A small helical binder and a loop on protein adenylyltransferase

The target is protein adenylyltransferase, an enzyme of the family that transfers AMP from ATP onto other proteins. The sequence modelled here may be just one domain of it.

Target sequence: MEMNKNNFKFKKTEIGLIPEDWEVVKYIKVLKKLKPILEREFKVSKIGLFGSVVRNEQSQDSDIDIIVEFSEPIGLKFVELAEFLEKKLGRKVDLVSSKGISPYIKPYIEKEVIYI

The site is a short loop running straight into a helix. The loop brings Glu72, Pro73, Ile74 and Gly75; the helix continues with Leu76, Lys77, Phe78, Val79, Glu80 and Glu83. Phe70 and Ser97, on strands, and Lys99 and Gly100, at a helix, lie at the edges. It is a mixed surface: greasy patches, two acidic side chains, and a stretch of loop whose backbone is open to hydrogen bonding.

The binder is a 64-residue minibinder built from three helices.

Starting sequence: PLSPEEREALKQKYYRQIQRFVSHQDFPETVAAGRIFIELFPEDPVLVAEVRTYILYGEGKINL

Here is the predicted structure of the unmutated complex.
Amino acid sequence: MEMNKNNFKFKKTEIGLIPEDWEVVKYIKVLKKLKPILEREFKVSKIGLFGSVVRNEQSQDSDIDIIVEFSEPIGLKFVELAEFLEKKLGRKVDLVSSKGISPYIKPYIEKEVIYI
Amino acid sequence: PLSPEEREALKQKYYRQIQRFVSHQDFPETVAAGRIFIELFPEDPVLVAEVRTYILYGEGKINL
């Protein structure tokens, strides 16, 4: 999937220049690896990244915005899922259910979401 | 096994998640979460009573 105008931008770090979207690529790879566990243990039918990390606007302390859809209600395991993802991604996660999103906000998320 | 402090923190974390499900009108999740909550924390009758109210409201919305 193309991200932000098909062009890489670079940022200077203490180890040299790296693509500005490098961080999102690692999150995509981790989530793809986790997908069987997410489906089996957490009933996840669909999972996507959105927000600042997808727009390449994240700061060091930005949460990772994740949208999920479930094949059936999971109740309190929603808390465990958020914590599981935080542990695997190494950063705070803002987990939202697609069925709990306001219809006024949902179209804006759908415009940028990268589904795994 | 959880310490009393860890158990209290977990209870509050779960209660807040139920409140989020309610505020987002995710009633199937509200009912599923609420039913588990009242089984896990029967020693807190005040919070259980509130969660039972959420379950009843959510069940009404689903069954319409």

Its first helix lies along the target's helix, with Lys13, Tyr14, Gln17, Ile18 and Phe21 facing Leu76 to Glu83, and His24 near Gly100. Its second helix covers the loop, using Pro28, Glu29, Ala33 and Ile36. These binding outcomes are computer estimates drawn from modelled interfaces; nobody has measured them in the lab. Each variant below is compared with the parent sequence, meaning the best design so far.

The first variant combines three mutations: Gln17 to Asn, Asp26 to Gln and Ala33 to Leu. In the parent sequence, Gln17 sits against the target's Phe78 and Val79, Ala33 nestles against Gly75 and Leu76, and Asp26 only grazes Ser97, Lys99 and Gly100. Predicted call: far worse. The parent sequence stays as it was. The model finds no placement it trusts for this variant, so there are no new contacts to read. Leu33 is bulkier than the alanine it replaces and may crowd the loop, but with three mutations together none can be singled out.

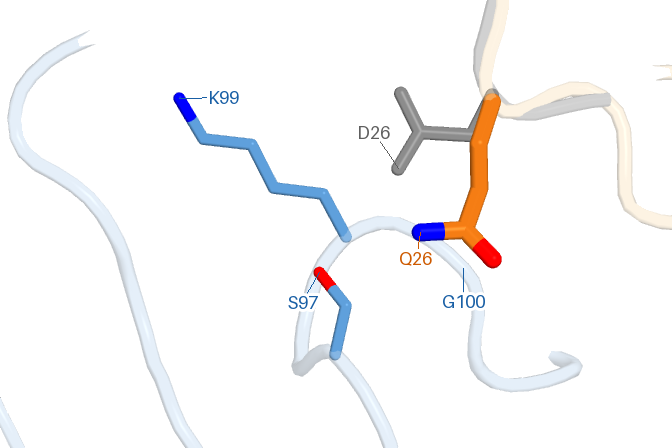
Close-up of Asp26 to Gln, with the variant laid onto the earlier design's pose; the old side chain is gray, the new one orange, and the target's Ser97, Lys99 and Gly100 blue. In every panel, a dashed line is a polar contact in that particular model; the text goes by what most predictions agree on, which may be fewer bonds.

Next comes Gln25 to Gly, in the loop between the binder's first two helices. Gln25 has no lasting contact with the target. Once Gly25 is introduced, the binder is predicted to become neither tighter nor weaker, and the parent sequence is kept. Gly25 touches nothing on the target either. A side chain that was making no contact can probably be removed without much effect on the interface.

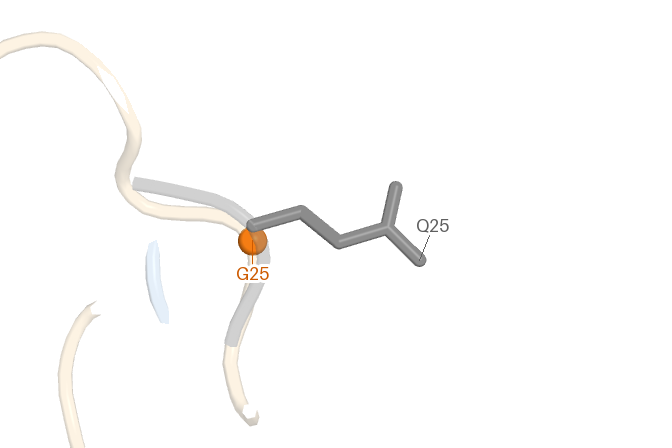
Close-up of Gln25 to Gly; no target residue is close enough to be drawn.

The third variant carries Ser23 to Arg, Ile36 to Gln and Thr53 to Ala. Ser23, at the end of the first helix, and Thr53, in the third, make no steady contact with the target. Ile36, in the second helix, rests on the target's Leu76. With these three mutations, the binder is predicted to grip the target better, and the variant becomes the new parent sequence. Gln36 still lies against Leu76, now also reaches Gly75, and its side chain hydrogen-bonds to the backbone of Ile74 and Leu76. A polar side chain can make use of exposed backbone where isoleucine cannot, which probably helps. Arg23 and Ala53 touch nothing on the target, but since all three arrived together, their share is unknown.

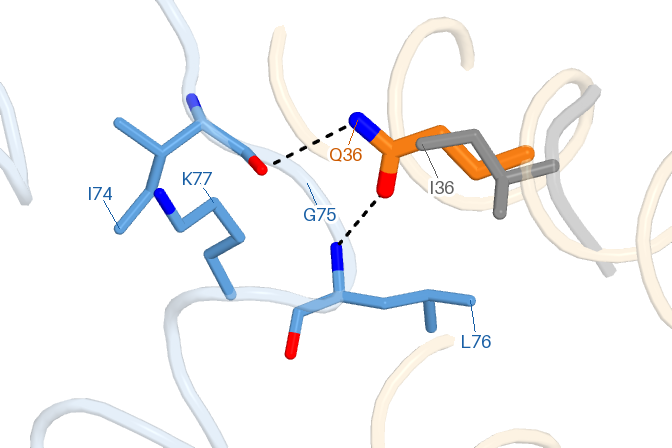
Close-up of Ile36 to Gln, with the target's Ile74, Gly75, Leu76 and Lys77 drawn.

Now Ala33 to Trp, in the middle of the second helix, where the small alanine side chain lies against the target's Gly75 and Leu76. It is Trp33 that is being evaluated, and the resulting binder is predicted to be a far looser binder of the target than the parent sequence, which is retained. No trustworthy placement comes out of the model. Tryptophan is the largest side chain, and the likely reason is that there is no room for it where alanine fits closely.

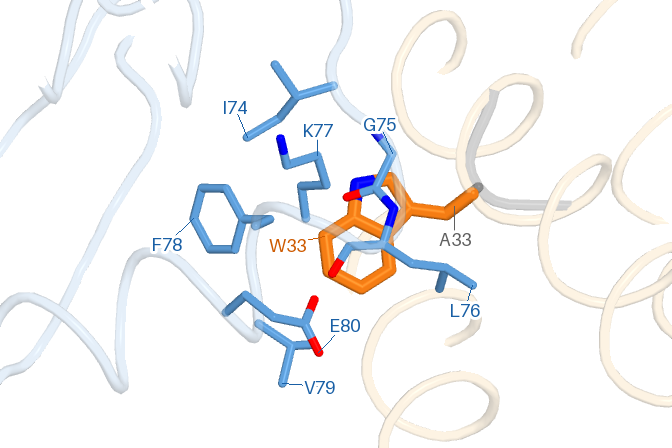
Close-up of Ala33 to Trp, with the variant laid onto the earlier design's pose and the target's Ile74, Gly75, Leu76, Lys77, Phe78, Val79 and Glu80 drawn.

Glu29 to Ala moves to the start of the same helix. Glu29 leans on the target's Pro73, and its side chain hydrogen-bonds to the backbone of Ile74 and Gly75. Predicted call: far worse. The parent sequence carries on. The model no longer settles on a reliable pose. Alanine has no polar group in its side chain, so it cannot replace those hydrogen bonds, and their loss is the probable cause.

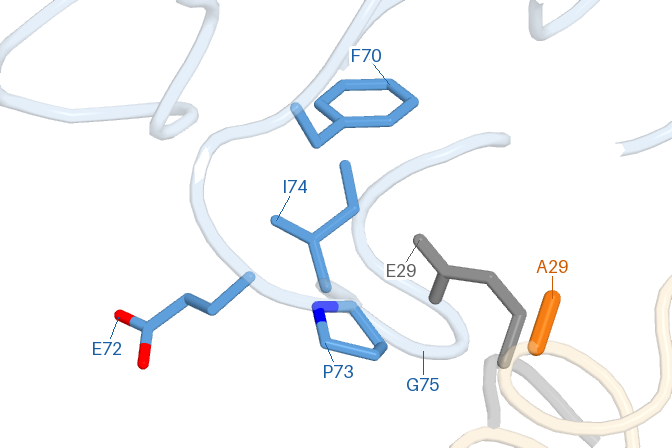
Close-up of Glu29 to Ala, with the target's Phe70, Glu72, Pro73, Ile74 and Gly75 drawn.

Tyr14 to Phe changes a single group on the first helix. Tyr14 lies across the target's Leu76, Val79 and Glu80, and also hydrogen-bonds to Glu80. Once Phe14 is introduced, the binder is predicted to become a much weaker binder, so the parent sequence is unchanged. The modelled pose is not one to rely on. Phenylalanine keeps the aromatic ring but lacks the hydroxyl, which suggests that the hydrogen bond to Glu80 matters as well as the greasy contact.

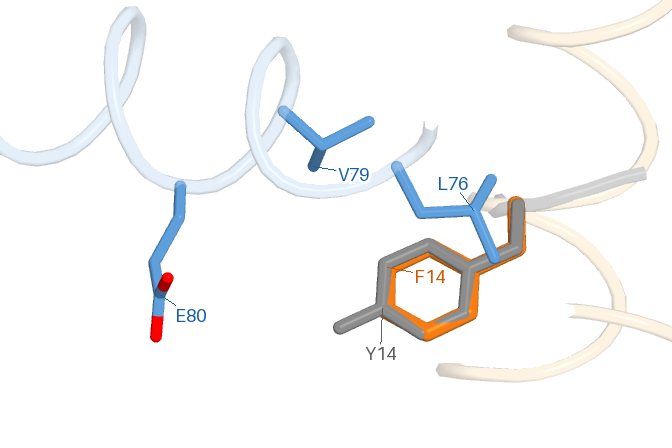
Close-up of Tyr14 to Phe, with the target's Leu76, Val79 and Glu80 drawn.

The next variant joins Gln25 to Asp, Glu29 to Asn and Gln36 to Glu. Gln25 touches nothing steadily; Glu29 holds Pro73 and the backbone of Ile74 and Gly75; Gln36 lies against Gly75 and Leu76 and hydrogen-bonds to the backbone of Ile74 and Leu76. With this trio, the binder is predicted to grip the target worse, and the parent sequence remains. Asp25 comes only marginally near Lys99 and Gly100. Asn29 keeps the same listed contacts as Glu29. Glu36 keeps Leu76 but loses its hydrogen bond to Ile74 and its contact with Gly75. That loss may account for the drop, though this variant alone cannot separate the three.

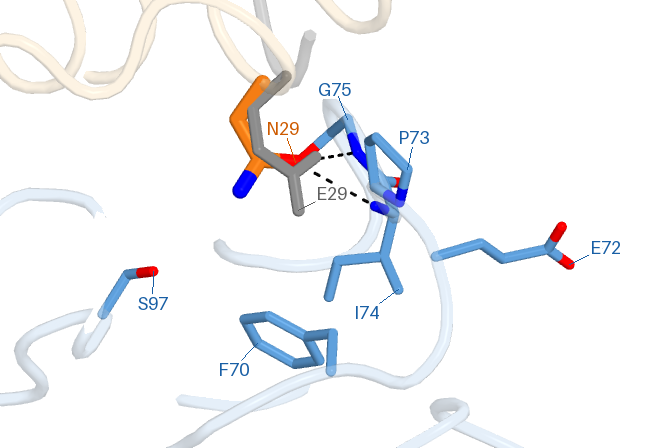
Close-up of Glu29 to Asn, with the target's Phe70, Glu72, Pro73, Ile74, Gly75 and Ser97 drawn.

Glu29 to Lys returns to the same position, this time reversing the charge. The parent's Glu29 still holds Pro73 and the backbone of Ile74 and Gly75. It is Lys29 that is being evaluated, and the resulting binder is predicted to be far looser on the target than the parent sequence, which stays in place. The model offers no pose worth trusting. Lysine is long and polar, so length alone does not seem to be enough; a positive charge is probably a poor substitute for a negative one here.

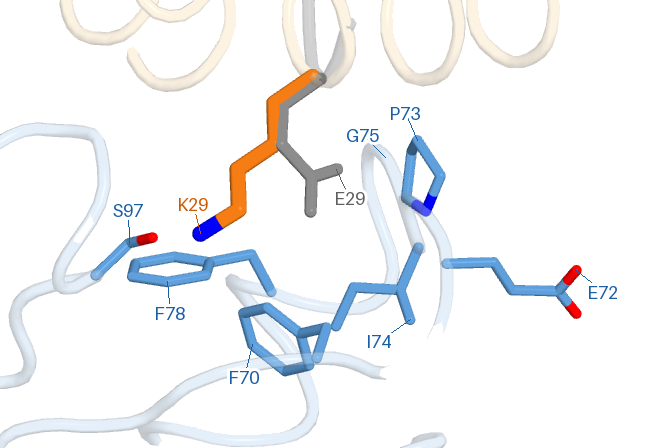
Close-up of Glu29 to Lys, with the variant laid onto the earlier design's pose and the target's Phe70, Glu72, Pro73, Ile74, Gly75, Phe78 and Ser97 drawn.

Gln36 to Glu now appears alone. Gln36 contacts Gly75 and Leu76 and hydrogen-bonds to the backbone of Ile74 and Leu76. Predicted call: worse. The parent sequence is kept. Glu36 retains its contact and hydrogen bond at Leu76, but again loses the hydrogen bond to Ile74 and the contact with Gly75. The two side chains are nearly the same size, so the added negative charge is the likely culprit. This mutation is enough by itself to give a worse prediction, while the effects of Asp25 and Asn29 remain unsettled.

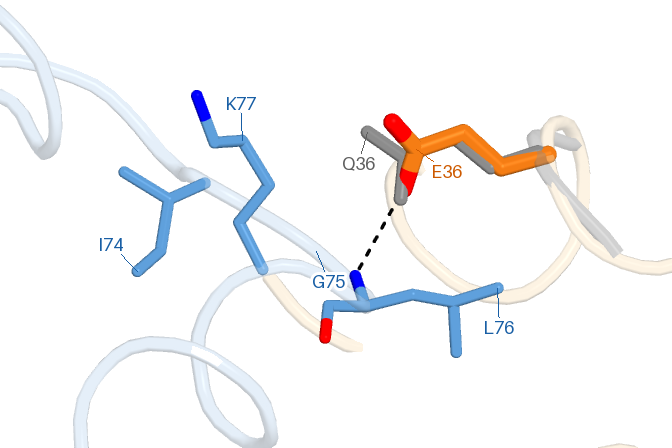
Close-up of Gln36 to Glu, with the target's Ile74, Gly75, Leu76 and Lys77 drawn.

Three mutations on the first helix follow: Leu10 to Ile, Lys13 to Ala and Ile18 to Trp. Leu10 has no steady contact. Lys13 lies against the target's Val79 and forms a salt bridge with Glu83, while Ile18 sits on Leu76. Once these are introduced, the binder is predicted to become a much weaker binder, and the parent sequence holds. No dependable pose emerges. Ala13 has no charge to pair with Glu83, which may contribute, but the bulky Trp18 came along too, and the damage cannot be divided between them.

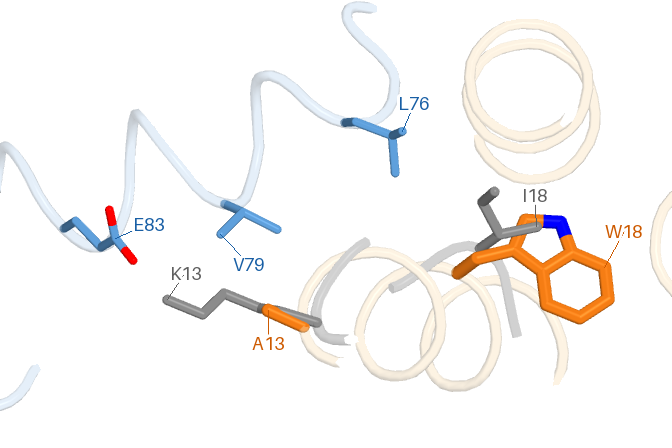
Close-up of Lys13 to Ala and Ile18 to Trp, with the target's Leu76, Val79 and Glu83 drawn.

Ala33 to Leu, part of the first variant, is now tested alone. Ala33 lies against the target's Gly75 and Leu76. With Leu33, the binder is predicted to grip the target far worse, and the parent sequence is not replaced. The model cannot place the variant with confidence. Leucine is greasy like alanine but larger, so size is the likely problem. This mutation is damaging by itself, though that does not clear the two that accompanied it earlier.

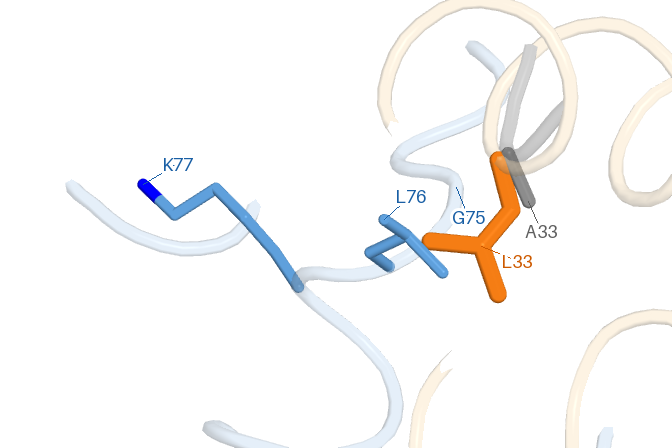
Close-up of Ala33 to Leu, with the variant laid onto the earlier design's pose and the target's Gly75, Leu76 and Lys77 drawn.

Phe21 to Leu is next, near the end of the first helix, where Phe21 rests on the target's Phe78. It is Leu21 that is being evaluated, and the resulting binder is predicted to be a far looser binder than the parent sequence, which continues. Leu21 makes no lasting contact with the target, and the neighboring Pro28 also loses its hold on Pro73. Leucine is smaller and has no aromatic ring, so it probably cannot fill the same space against Phe78.

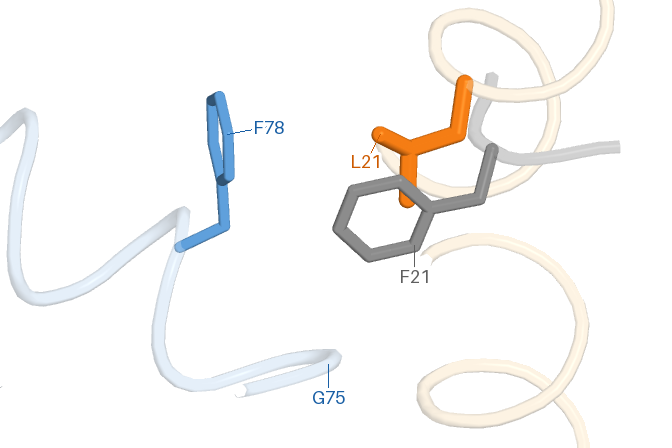
Close-up of Phe21 to Leu, with the target's Gly75 and Phe78 drawn.

Ala33 to Glu puts a charged side chain where alanine meets Gly75 and Leu76. Predicted call: far worse. The parent sequence stands. Once more there is no pose to trust. Glutamate is both larger than alanine and charged; since the greasy Leu33 and Trp33 fared just as badly, size is the explanation that fits all three.

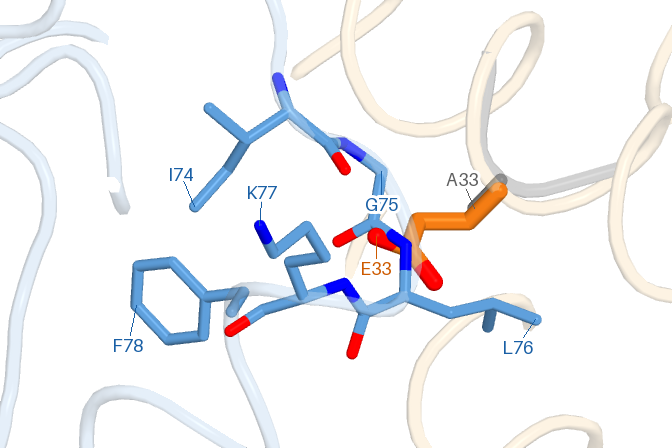
Close-up of Ala33 to Glu, with the variant laid onto the earlier design's pose and the target's Ile74, Gly75, Leu76, Lys77 and Phe78 drawn.

Glu39 to Lys lies further along the second helix, where Glu39 has no steady contact with the target. Once Lys39 is introduced, the binder is predicted to become a tighter binder, and this variant is the new parent sequence. Lys39 makes no steady contact either. The mutation swaps a negative charge for a positive one, but the contacts do not explain the gain.

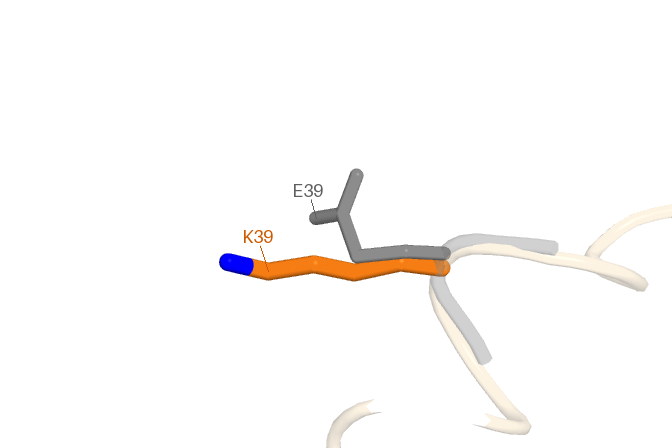
Close-up of Glu39 to Lys; no target residue is close enough to be drawn.

Ala32 to Gly sits beside the sensitive Ala33. Ala32 itself only brushes the target's Pro73 and Gly75. With Gly32, the binder is predicted to grip the target far worse, and the parent sequence is retained. Gly32 has no steady contact, and Gln36 loses its hydrogen bond to the backbone of Ile74. Glycine makes helices more flexible, so the second helix may hold its neighbors less firmly in place.

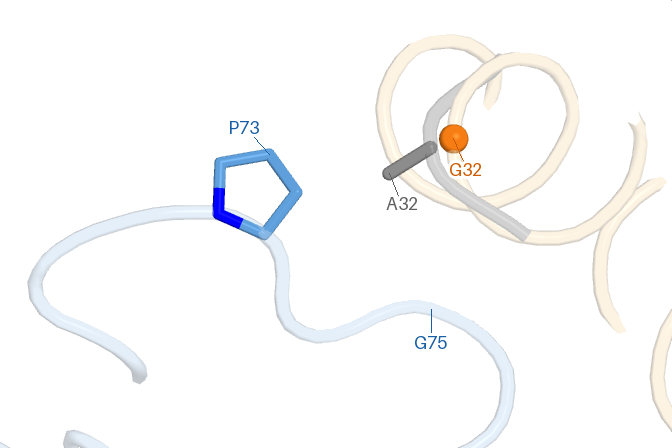
Close-up of Ala32 to Gly, with the target's Pro73 and Gly75 drawn.

Another set of three follows: Gln25 to Gly, Phe27 to Trp and Phe41 to Tyr. None of the old residues touches the target steadily. It is this trio that is being evaluated, and the resulting binder is predicted to be as tight a binder as the parent sequence, which is kept. None of the new residues makes steady contact either, which fits the flat result, and Gly25 again appears harmless.

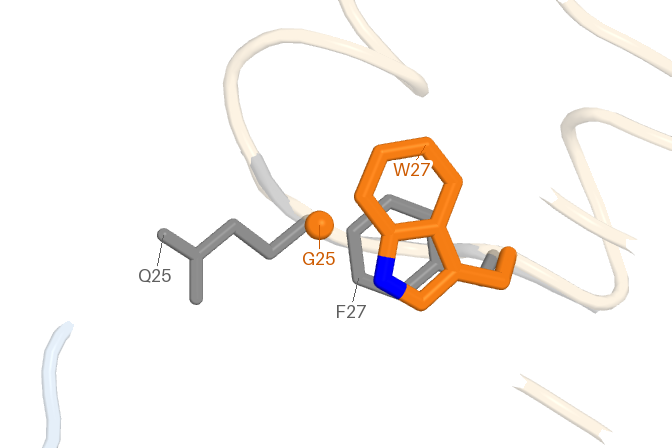
Close-up of Gln25 to Gly and Phe27 to Trp; no target residue is close enough to be drawn.

Leu64 to Gln changes the binder's last residue, which has no steady contact with the target. Predicted call: no difference. The parent sequence remains. Gln64 is also free of the target, so a swap from greasy to polar there probably leaves the interface alone.

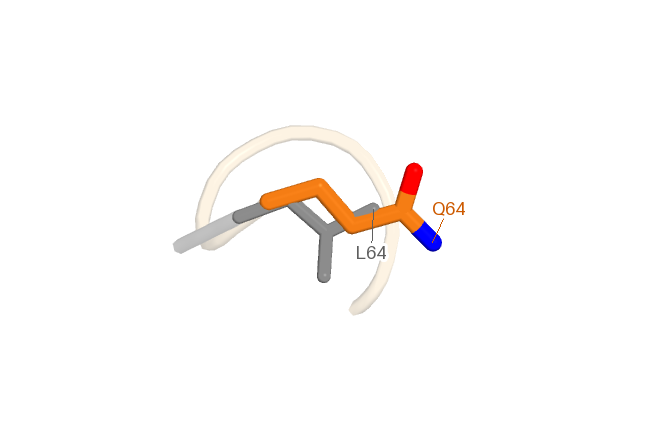
Close-up of Leu64 to Gln; no target residue is close enough to be drawn.

Tyr57 to Glu falls in the third helix, away from the interface, where Tyr57 makes no steady contact. Once Glu57 is introduced, the binder is predicted to become a tighter binder, and it becomes the parent sequence. Glu57 does not touch the target steadily. An aromatic side chain has given way to a charged one, but nothing in the contacts says why that should help.

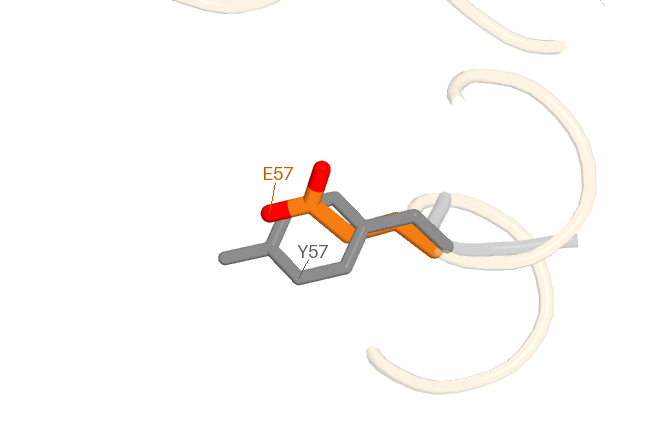
Close-up of Tyr57 to Glu; no target residue is close enough to be drawn.

The last variant combines Ile18 to Leu, Ala33 to Arg and Gln36 to Ala. Ile18 sits on the target's Leu76, Ala33 lies against Gly75 and Leu76, and Gln36 contacts both of those and hydrogen-bonds to the backbone of Ile74 and Leu76. With these mutations, the binder is predicted to grip the target far worse, and the parent sequence is unchanged. The model gives no reliable pose. Arg33 is another large side chain at a position where large ones have failed, and may be to blame, but the three were not separated.

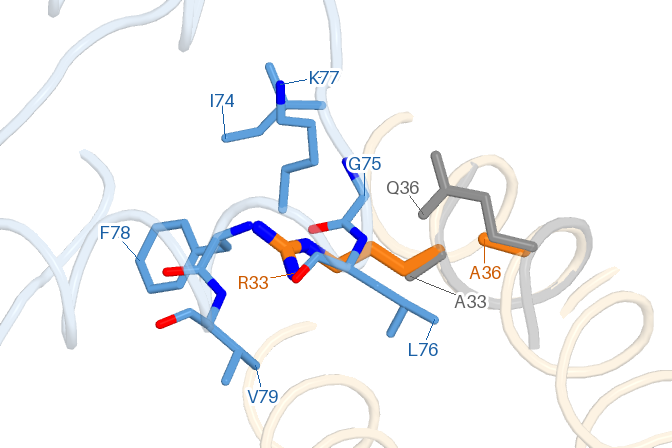
Close-up of Gln36 to Ala and Ala33 to Arg, with the variant laid onto the earlier design's pose and the target's Ile74, Gly75, Leu76, Lys77, Phe78 and Val79 drawn.

The best design overall is therefore the parent sequence with Glu57. It differs from the start by Ser23 to Arg, Ile36 to Gln, Glu39 to Lys, Thr53 to Ala and Tyr57 to Glu, and is predicted to bind far better than the starting design.

Final sequence: PLSPEEREALKQKYYRQIQRFVRHQDFPETVAAGRQFIKLFPEDPVLVAEVRAYILEGEGKINL

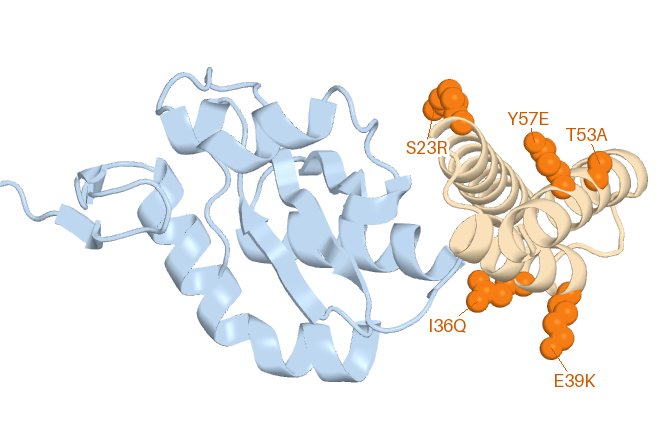
The whole final complex, with the target in pale blue, the binder in pale orange, and the side chains that differ from the start as orange spheres.

What the predictions favor, then, is a binder that fits the loop closely and matches its polar groups. On the second helix, position 33 calls for something as small as alanine: Leu, Trp and Glu each fail there alone. Position 29 favors glutamate, which reaches the backbone of Ile74 and Gly75; Ala and Lys are far worse, while Asn was only tried in company. Position 36 favors a neutral polar side chain, glutamine, over glutamate, and probably over isoleucine, though that gain came with two other mutations. Ala32 is best left alone, since glycine there seems to upset the neighbors.

On the first helix, position 14 needs an aromatic ring with a hydroxyl, to cover Leu76 and Val79 and reach Glu80. Position 21 favors phenylalanine against Phe78. Lys13, with its charge facing Glu83, and Gln17 and Ile18, on the greasy stretch, look worth keeping, but they were changed only alongside other mutations, so the case for them rests mainly on their contacts.

Away from the interface, positions 25 and 64 tolerate change, while Lys39 and Glu57 are each predicted to help for reasons the contacts do not show. The things to avoid are bulk at position 33, a lost or reversed charge at position 29, and a negative charge at position 36.